# Side-chain changes in an antibody Fv modelled against a Nocardia DUF3558 protein

The target was a DUF3558 domain-containing protein from Nocardia, possibly a single domain of it.

Target sequence: MRTDVLRATMAAAAVALLAAGCGSTTEGEPTAAGSNTASTTRNLDEIEIFNPCSELSDEALESAGLDPSSKGVITDPPSGPSTWRVCNWTPSDKQFAIGVFSTSHTLEESRKNDDLTDFKDVTVGSREGLSFRDKSTPAGDGCYVAFAAEQGMFEISADWLRRGKRDVDICSIALDHAIELEPHLPK

Its site combined strands bearing hydrophobic and polar side chains (Ile74, Trp84, Asn88, Phe101, Tyr144, Asp159) with helical Glu109 and loop residues such as His105, Asn113 and Asp115. The binder was an antibody Fv.

Starting design: VH: EVQLVESGPALVKPTQTLTLTCSFSGFSSKHDVRAVSWIRQPPGKALEWLALIIDRHYMLYITYSSSLKTRLTISKDTSKSQVVLTMTNMDPVDTATYYCARDKLTVAFVNAYPDLWGRGTLVTVSS VL: QPVLTQPPSASGTPGQRVTISCSGSSSIMGRNEISWYQQVPGTAPKLLIYGDDERSSGVPDRFSGSKSATSASLAISGLQSEDEADYYCAALVTDPKPRIVFGGGTKLTVL

This is the structural model for those sequences.
């Protein structure tokens, strides 16, 4: 009479550290939202936002002086929620690039974003707007003009390209294109 | 004065997960590093871009090499001035020097290019 | 098919001018800007040229970049022995998704 106790081998449960966060989806990877997501009162992923990459007509782009064939898709996930949809275009002489940023984020969030600087109140058509630049961009190289929409806001960016003469204020270029594109963007 | 430094294990066994950290310092603002790429170089071979993370406008933009996307995860910890790359199921062919680099971006994302590189860290995957 | 194609090697003697090519599709060369990197063996790459033809800070003016419809070139005039290195071109490509692509590299030998 001797009973050896069979020790049940406990399978060690693998502790998977999950990177938490899902704020928005970028094309081609599982989504991981960073700690710097600003909005807490709205579910931004559930807000349907305008897609400038497919919903701006060639006629709208041409009326703004942009070449529709120059389209560059920055972010336009084919499915799933997104808080940003972004495309850019150039005029045919390729002096500068114009980005159209469609988002569920708001102007008030932009005012509070300490990555941004040189804020100026502007008017885009009948909409309240805001001119600013990113602190990481040298002054004179690029500018944003943003304006309110029911979805959140739109931003129109302008950047000098290598062929650019840099003979005018880039913020004026951003504002001019914002004014020209605004009638083609949702309220 | 401005530095990016890669850290992580020098040796990894096949099938293990590699975790690399890119730490950046010496910038005048934490926001001076808006985009980071990971690039690797097997001994005697060409540079291979792995992943890009862009931190702007309350959103991280993340893109992976299409051939490696199922094995890669990139993330940013803005509170620590760090970017982390994880690569699963390591194999001896993944033996390489791994670099992180700051990418310069235009406002409209028309161009991006690695302008400041870390010194690199050699990762050997041995049987 | 490589997105950016470089010759695997190039050579010259001190004082000569050498060019290194980087070939790509007309859509990439017409849409995207090319950057160039120098890598001395055992060291990290260093940015030489960005925006097709702009020298990075501290890069001597004997390094120059240019681009045509299907090709970009790095030219090194007044070749020096310390120019012996690997040279890479790179571009941001947005089709189908934003990614950085490197050429295969060119080993420059100074004879």
């Amino acid at each position: 009479m001797r009973t050896d106790v069979l020790r049940a081998t406990m399978a060690a449960a693998a502790v998977a550290l999950l990177a938490a966060g899902c704020g928005s989806t970028t094309e081609g990877e599982p989504t991981a939202a960073g700690s710097n997501t600003a909005s807490t009162t709205r579910n931004l992923d559930e807000i349907e936002i305008f897609n400038p990459c497919s919903e701006l007509s060639d006629e709208a782009l041409e009326s703004a002086g942009l070449d529709p064939s120059s389209k560059g898709v920055i972010t336009d996930p084919p499915s799933g929620p997104s808080t940003w949809r972004v495309c850019n275009w150039t005029p045919s002489d390729k002096q500068f690039a114009i980005g159209v940023f469609s988002t569920s984020h708001t102007l008030e969030e932009s005012r509070k974003n300490d990555d941004l600087t040189d804020f100026k109140d502007v008017t885009v058509g009948s909409r309240e707007g805001l001119s600013f630049r990113d602190k990481s961009t040298p002054a004179g190289d690029g500018c944003y003009v943003a304006f309110a929409a029911e979805q959140g806001m739109f931003e129109i960016s302008a950047d000098w390209l290598r062929r650019g003469k840099r003979d005018v204020d880039i913020c004026s270029i951003a504002l001019d294109h914002a004014i020209e594109l605004e009638p083609h963007l949702p309220k | 004065e401005v530095q990016l430094v890669e850290s992580g294990p020098a040796l990894v066994k096949p099938t293990q997960t590699l975790t690399l950290t890119c730490s950046f310092s010496g910038f005048s603002s934490k926001h001076d590093v808006r985009a980071v790429s990971w690039i690797r170089q097997p001994p005697g071979k060409a540079l291979e871009w792995l992943a890009l993370i862009i931190d702007r406008h309350y959103m991280l933009y993340i893109t992976y090499s299409s051939s490696l996307k199922t094995r890669l995860t990139i993330s940013k910890d803005t509170s620590k001035s760090q970017v982390v790359l994880t690569m699963t199921n390591m194999d001896p062919v993944d033996t390489a020097t791994y670099y992180c680099a700051r990418d310069k971006l235009t406002v409209a994302f028309v161009n991006a290019y690695p302008d400041l590189w870390g010194r690199g860290t050699l990762v050997t995957v041995s049987s | 098919q490589p997105v950016l194609t470089q010759p695997p090697s190039a050579s010259g003697t001190p004082g000569q001018r050498v060019t290194i090519s980087c070939s790509g599709s007309s859509s990439i060369m017409g849409r995207n800007e090319i950057s160039w990197y120098q890598q001395v063996p055992g060291t990290a790459p260093k940015l030489l040229i960005y925006g097709d033809d702009e020298r990075s800070s501290g890069v001597p003016d004997r390094f120059s970049g240019s681009k045509s419809a299907t090709s970009a070139s790095l030219a090194i005039s007044g070749l020096q022995s310390e120019d012996e290195a690997d040279y890479y071109c790179a571009a941001l490509v947005t089709d189908p998704k934003p990614r950085i692509v490197f050429g295969g590299g060119t080993k420059l030998t100074v004879l």

Numbering runs sequentially along each chain, and residues without a heavy-chain or light-chain label belong to the target. All structures and changes in binding described here were computed, and none was measured. Each step was compared with the working design, the best up to that point.

## Step 1. Heavy-chain Y61W and F109Q

Heavy-chain Tyr61, in CDR-H2, lay against Thr75, while heavy-chain Phe109, in CDR-H3, touched Ile74 and Phe101. Together the swaps were predicted to be neutral and were not kept. In a shifted pose, the tryptophan additionally reached Trp84, Val86 and Phe101, whereas the glutamine retained only Ile74. Hydrophobic contact gained at one position may have offset that lost at the other.

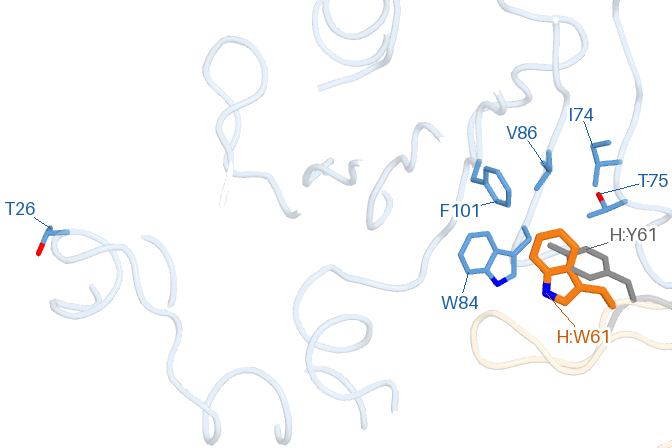
Heavy-chain Y61W near Thr75, Trp84, Val86 and Phe101, with the old side chain gray, the new one orange and target residues blue. Only one of the repeated predictions is pictured each time, with dashes for its possible hydrogen bonds; the text goes by what most predictions agree on, which may be fewer bonds.

## Step 2. Heavy-chain H57T and T106D

Heavy-chain His57 (CDR-H2) contacted Leu116, Phe132 and Tyr144 and hydrogen-bonded to Glu155; heavy-chain Thr106 (CDR-H3) touched Asp159. Predicted binding was unchanged, and neither swap was retained. The new threonine kept Leu116 and bonded to Asp134, while the aspartate, perhaps repelled by Asp159, found no steady partner. A new salt bridge from light-chain Asp53 to Arg163 may have helped compensate.

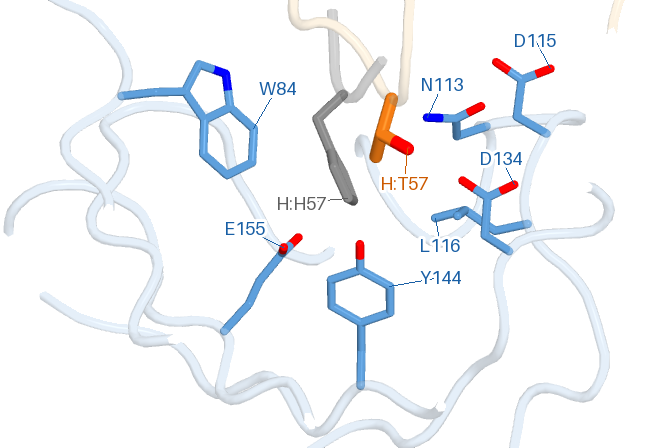
Heavy-chain H57T with Leu116, Asp134, Tyr144 and Glu155.

## Step 3. Heavy-chain T106K

Lysine next replaced the heavy-chain threonine beside Asp159. The design ranked about level and was set aside. The lysine kept that contact and hydrogen-bonded to the Trp160 backbone, but its positive charge lay close to Arg166, possibly cancelling any gain.

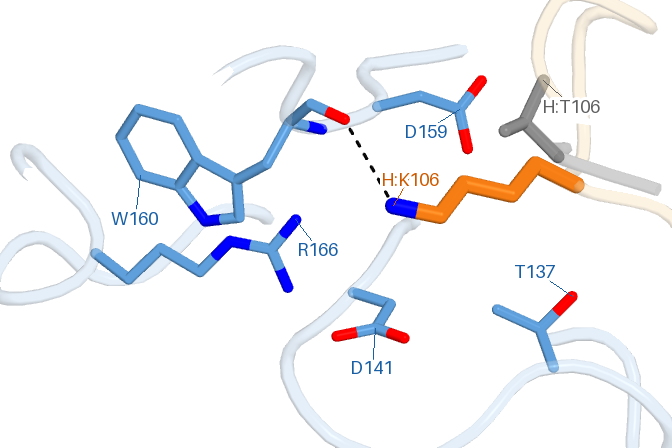
Heavy-chain T106K with Asp159, Trp160 and Arg166.

## Step 4. Heavy-chain Y58R

Heavy-chain Tyr58, in CDR-H2, rested against His105, Glu109 and Asn113 and hydrogen-bonded to the Glu109 backbone. Arginine was predicted to be neutral and was not adopted. It kept only Asn113, but the binder repositioned and heavy-chain Leu60 met Glu27, which may have masked the loss.

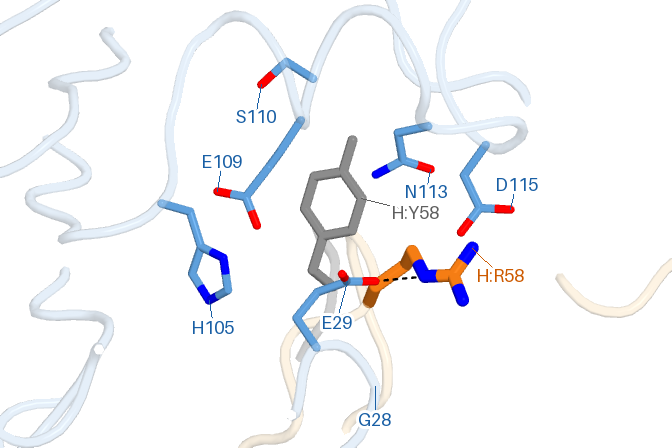
Heavy-chain Y58R with His105, Glu109 and Asn113.

## Step 5. Heavy-chain Y58D

The same tyrosine, spanning His105, Glu109 and Asn113, was swapped for aspartate. Predicted binding was again unchanged, so tyrosine stayed. The aspartate merely hydrogen-bonded to Asn113, and the contacts did not explain why so short a side chain sufficed.

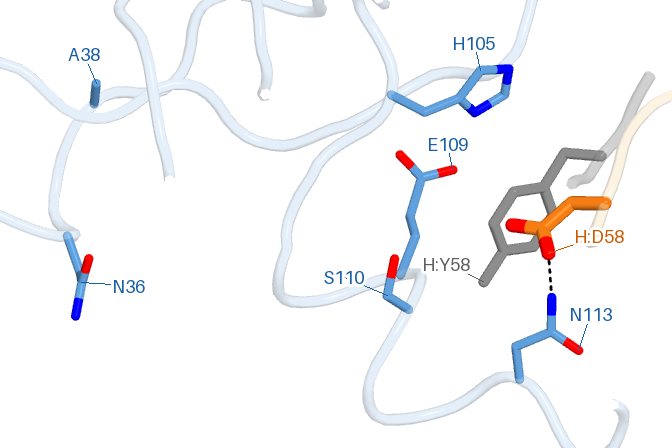
Heavy-chain Y58D with His105, Glu109 and Asn113.

## Step 6. Heavy-chain H31L

Heavy-chain His31, in CDR-H1, lay against Asp115. Leucine ranked neither higher nor lower and was not carried forward. It touched Asp115 and Lys135, suggesting that this charged loop offered little reward for a more hydrophobic partner.

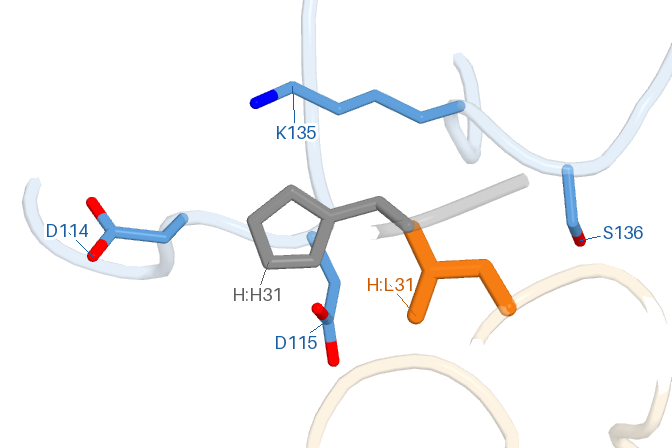
Heavy-chain H31L with Asp114, Asp115 and Lys135.

## Step 7. Heavy-chain D55H and M59D

Within CDR-H2, heavy-chain Asp55 had no steady target contact, and heavy-chain Met59 touched Trp84. The pair of swaps was predicted to be beneficial and entered the working design. In an altered pose, the new aspartate kept Trp84 and hydrogen-bonded to His105, while the histidine also lacked a steady partner. The new bond or an indirect effect on the loop could have contributed, but this step could not separate them.

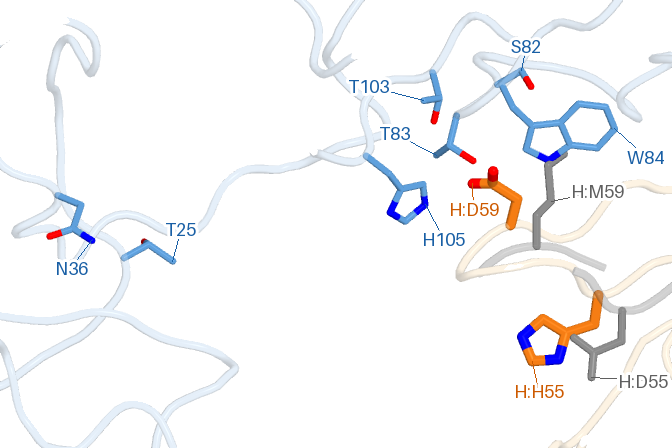
Heavy-chain M59D and D55H with Thr83, Trp84 and His105.

## Step 8. Heavy-chain Y58N

In the new working design, heavy-chain Tyr58 leaned on Glu109. With asparagine, predicted binding was reduced, and the swap was discarded. The shorter side chain only grazed His105. Since aspartate had been tolerated earlier, the cost probably depended on the surrounding loop and pose as well as on size.

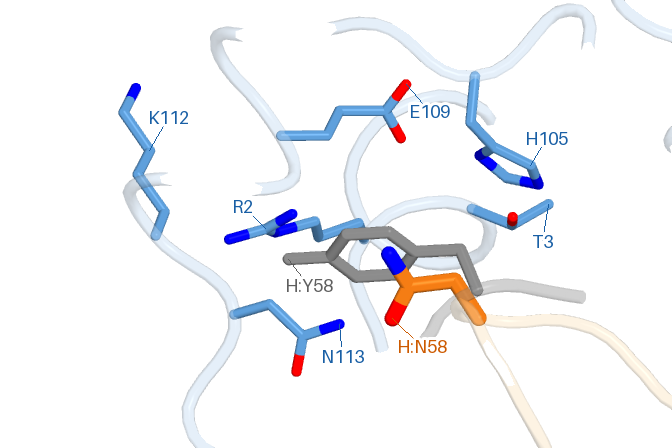
Heavy-chain Y58N with His105, Glu109 and Asn113.

## Step 9. Heavy-chain A108T

Heavy-chain Ala108, in CDR-H3, engaged the target through a backbone hydrogen bond to Asn88. The threonine variant ranked higher and became the working design. It preserved that bond, hydrogen-bonded to Asp159 through both backbone and side chain, and nestled against Ala97, Ile98, Gly99, Ser157 and Ala158. Threonine probably filled spare room over these strands, its methyl group suiting the small residues and its hydroxyl the carboxylate.

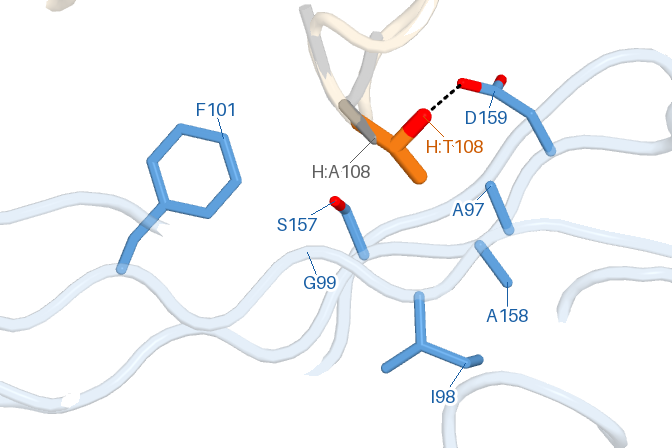
Heavy-chain A108T with Ala97, Gly99, Ser157 and Asp159.

## Step 10. Heavy-chain D59M

Heavy-chain Asp59, by then hydrogen-bonded to Thr83, Trp84 and His105, was returned to methionine. Predicted binding was greatly improved, and the swap was kept. Methionine contacted only Trp84, and in the adjusted pose heavy-chain His57 gained contact with Tyr144. A flexible hydrophobic side chain probably suited the indole better than a carboxylate, which is costly to strip of water. This hinted that D55H had driven the gain in step 7, although it was never tested alone.

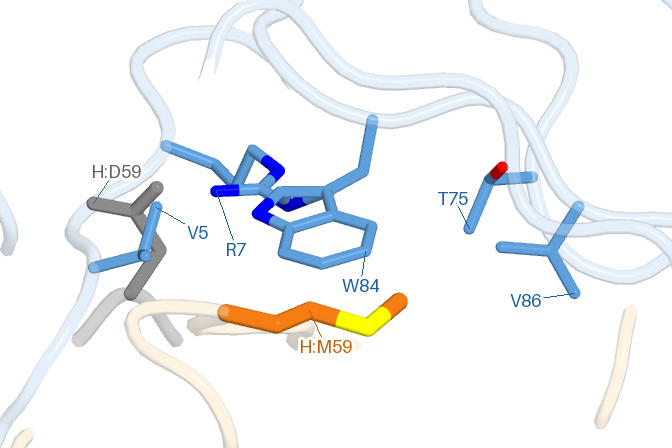
Heavy-chain D59M with Thr75, Trp84 and Val86, the old binder laid onto the new pose.

## Step 11. Heavy-chain Y58R and light-chain R31Q

Heavy-chain Tyr58 again spanned His105, Glu109 and Asn113, while light-chain Arg31 (CDR-L1) hydrogen-bonded to Asn88 and the Ser70 backbone. The combination was predicted to be strongly deleterious and was dropped. The new arginine kept His105 and Glu109, but the glutamine only brushed Ser69, and heavy-chain Tyr61 lost its bond to the Ile74 backbone. Losing the light-chain bonds was a plausible cause, though Y58R had been neutral only in an earlier background.

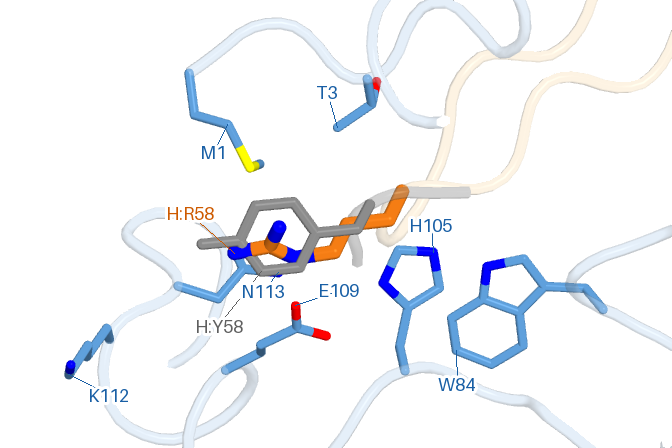
Heavy-chain Y58R with His105, Glu109 and Asn113.

## Step 12. Heavy-chain L60N

Heavy-chain Leu60, in CDR-H2, made only glancing contact with Val15. Asparagine ranked far lower, so leucine remained. The pose moved, leaving the asparagine marginally near Glu29. Such faint contacts did not explain the loss; leucine may instead have supported the shape of its loop.

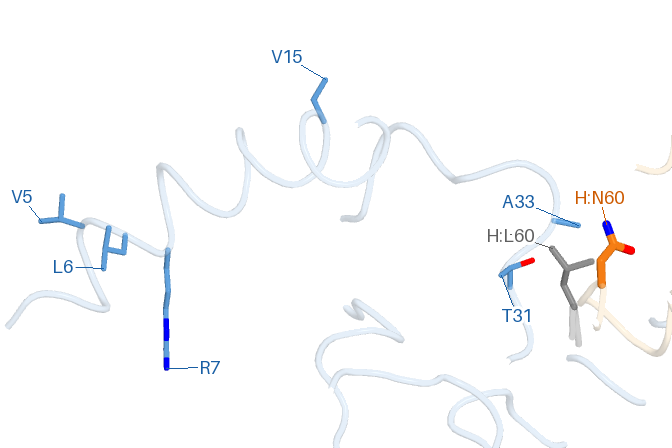
Heavy-chain L60N with Val15, Thr31 and Ala33.

## Step 13. Heavy-chain Y58N and L60N

Asparagine replaced both heavy-chain Tyr58, which lay along His105, Glu109 and Asn113, and heavy-chain Leu60, which skimmed Val15. Predicted binding was reduced, and the pair was rejected. Neither asparagine made substantial contact, and heavy-chain Tyr61 lost its packing against Ile74. The penalty was milder than for L60N alone, perhaps because the binder settled differently.

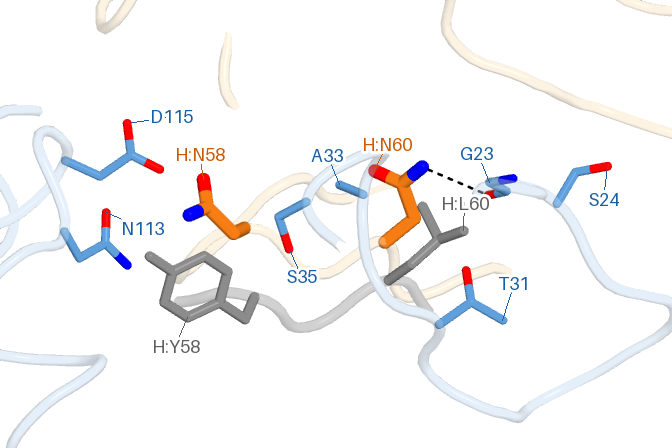
Heavy-chain Y58N and L60N with Gly23, Asn113 and Asp115.

## Step 14. Heavy-chain Y58N

Heavy-chain Tyr58, with the same partners, was swapped alone for asparagine. This was predicted to be strongly deleterious and was not kept. Only the His105 contact survived, suggesting that this working design relied on the ring's reach to Glu109 and Asn113 more than the starting design had.

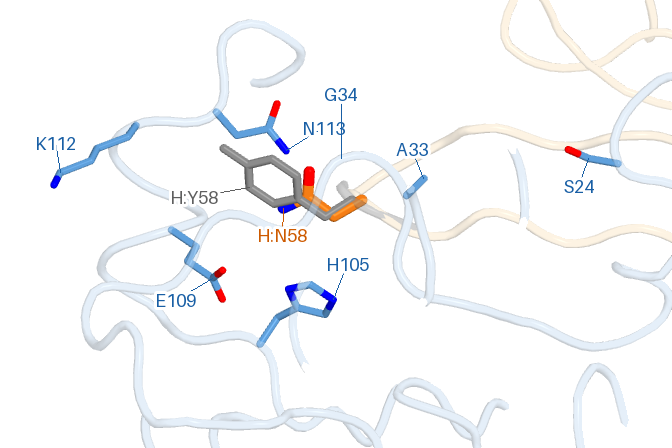
Heavy-chain Y58N with His105, Glu109 and Asn113.

## The final design and the preferences of the target

The best design came from step 10. It carried heavy-chain D55H and A108T, ranked far higher than the start and had a confidently predicted interface.

Final design: VH: EVQLVESGPALVKPTQTLTLTCSFSGFSSKHDVRAVSWIRQPPGKALEWLALIIHRHYMLYITYSSSLKTRLTISKDTSKSQVVLTMTNMDPVDTATYYCARDKLTVTFVNAYPDLWGRGTLVTVSS VL: QPVLTQPPSASGTPGQRVTISCSGSSSIMGRNEISWYQQVPGTAPKLLIYGDDERSSGVPDRFSGSKSATSASLAISGLQSEDEADYYCAALVTDPKPRIVFGGGTKLTVL

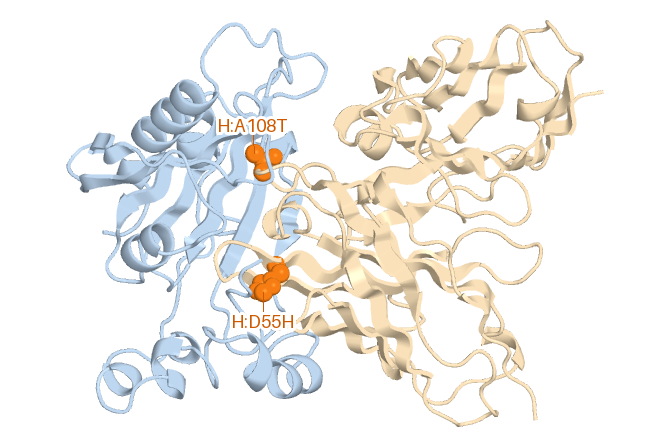
The final complex, with the target pale blue, the binder pale orange and side chains that differ from the start as orange spheres.

The predictions favored a CDR-H3 held to Asn88 and Asp159 by backbone hydrogen bonds, with a small, hydroxyl-bearing threonine at heavy-chain 108 and hydrophobic neighbours at 107, 109 and 110. In CDR-H2 they favored hydrophobic methionine at heavy-chain 59 against Trp84, aromatic tyrosine at 58 along His105, Glu109 and Asn113, leucine at 60 and, less certainly, histidine at 55. The modelled interface also drew on heavy-chain His57 bonding to Glu155, heavy-chain Arg34 pairing with Asp115 and Asp134, and light-chain Arg31 reaching Ser70 and Asn88.

Lysine at heavy-chain 106 and leucine at heavy-chain 31 brought no predicted benefit. The predictions argued against asparagine at heavy-chain 58 or 60, against aspartate at heavy-chain 59 despite its hydrogen bonds, and against combining heavy-chain Y58R with light-chain R31Q.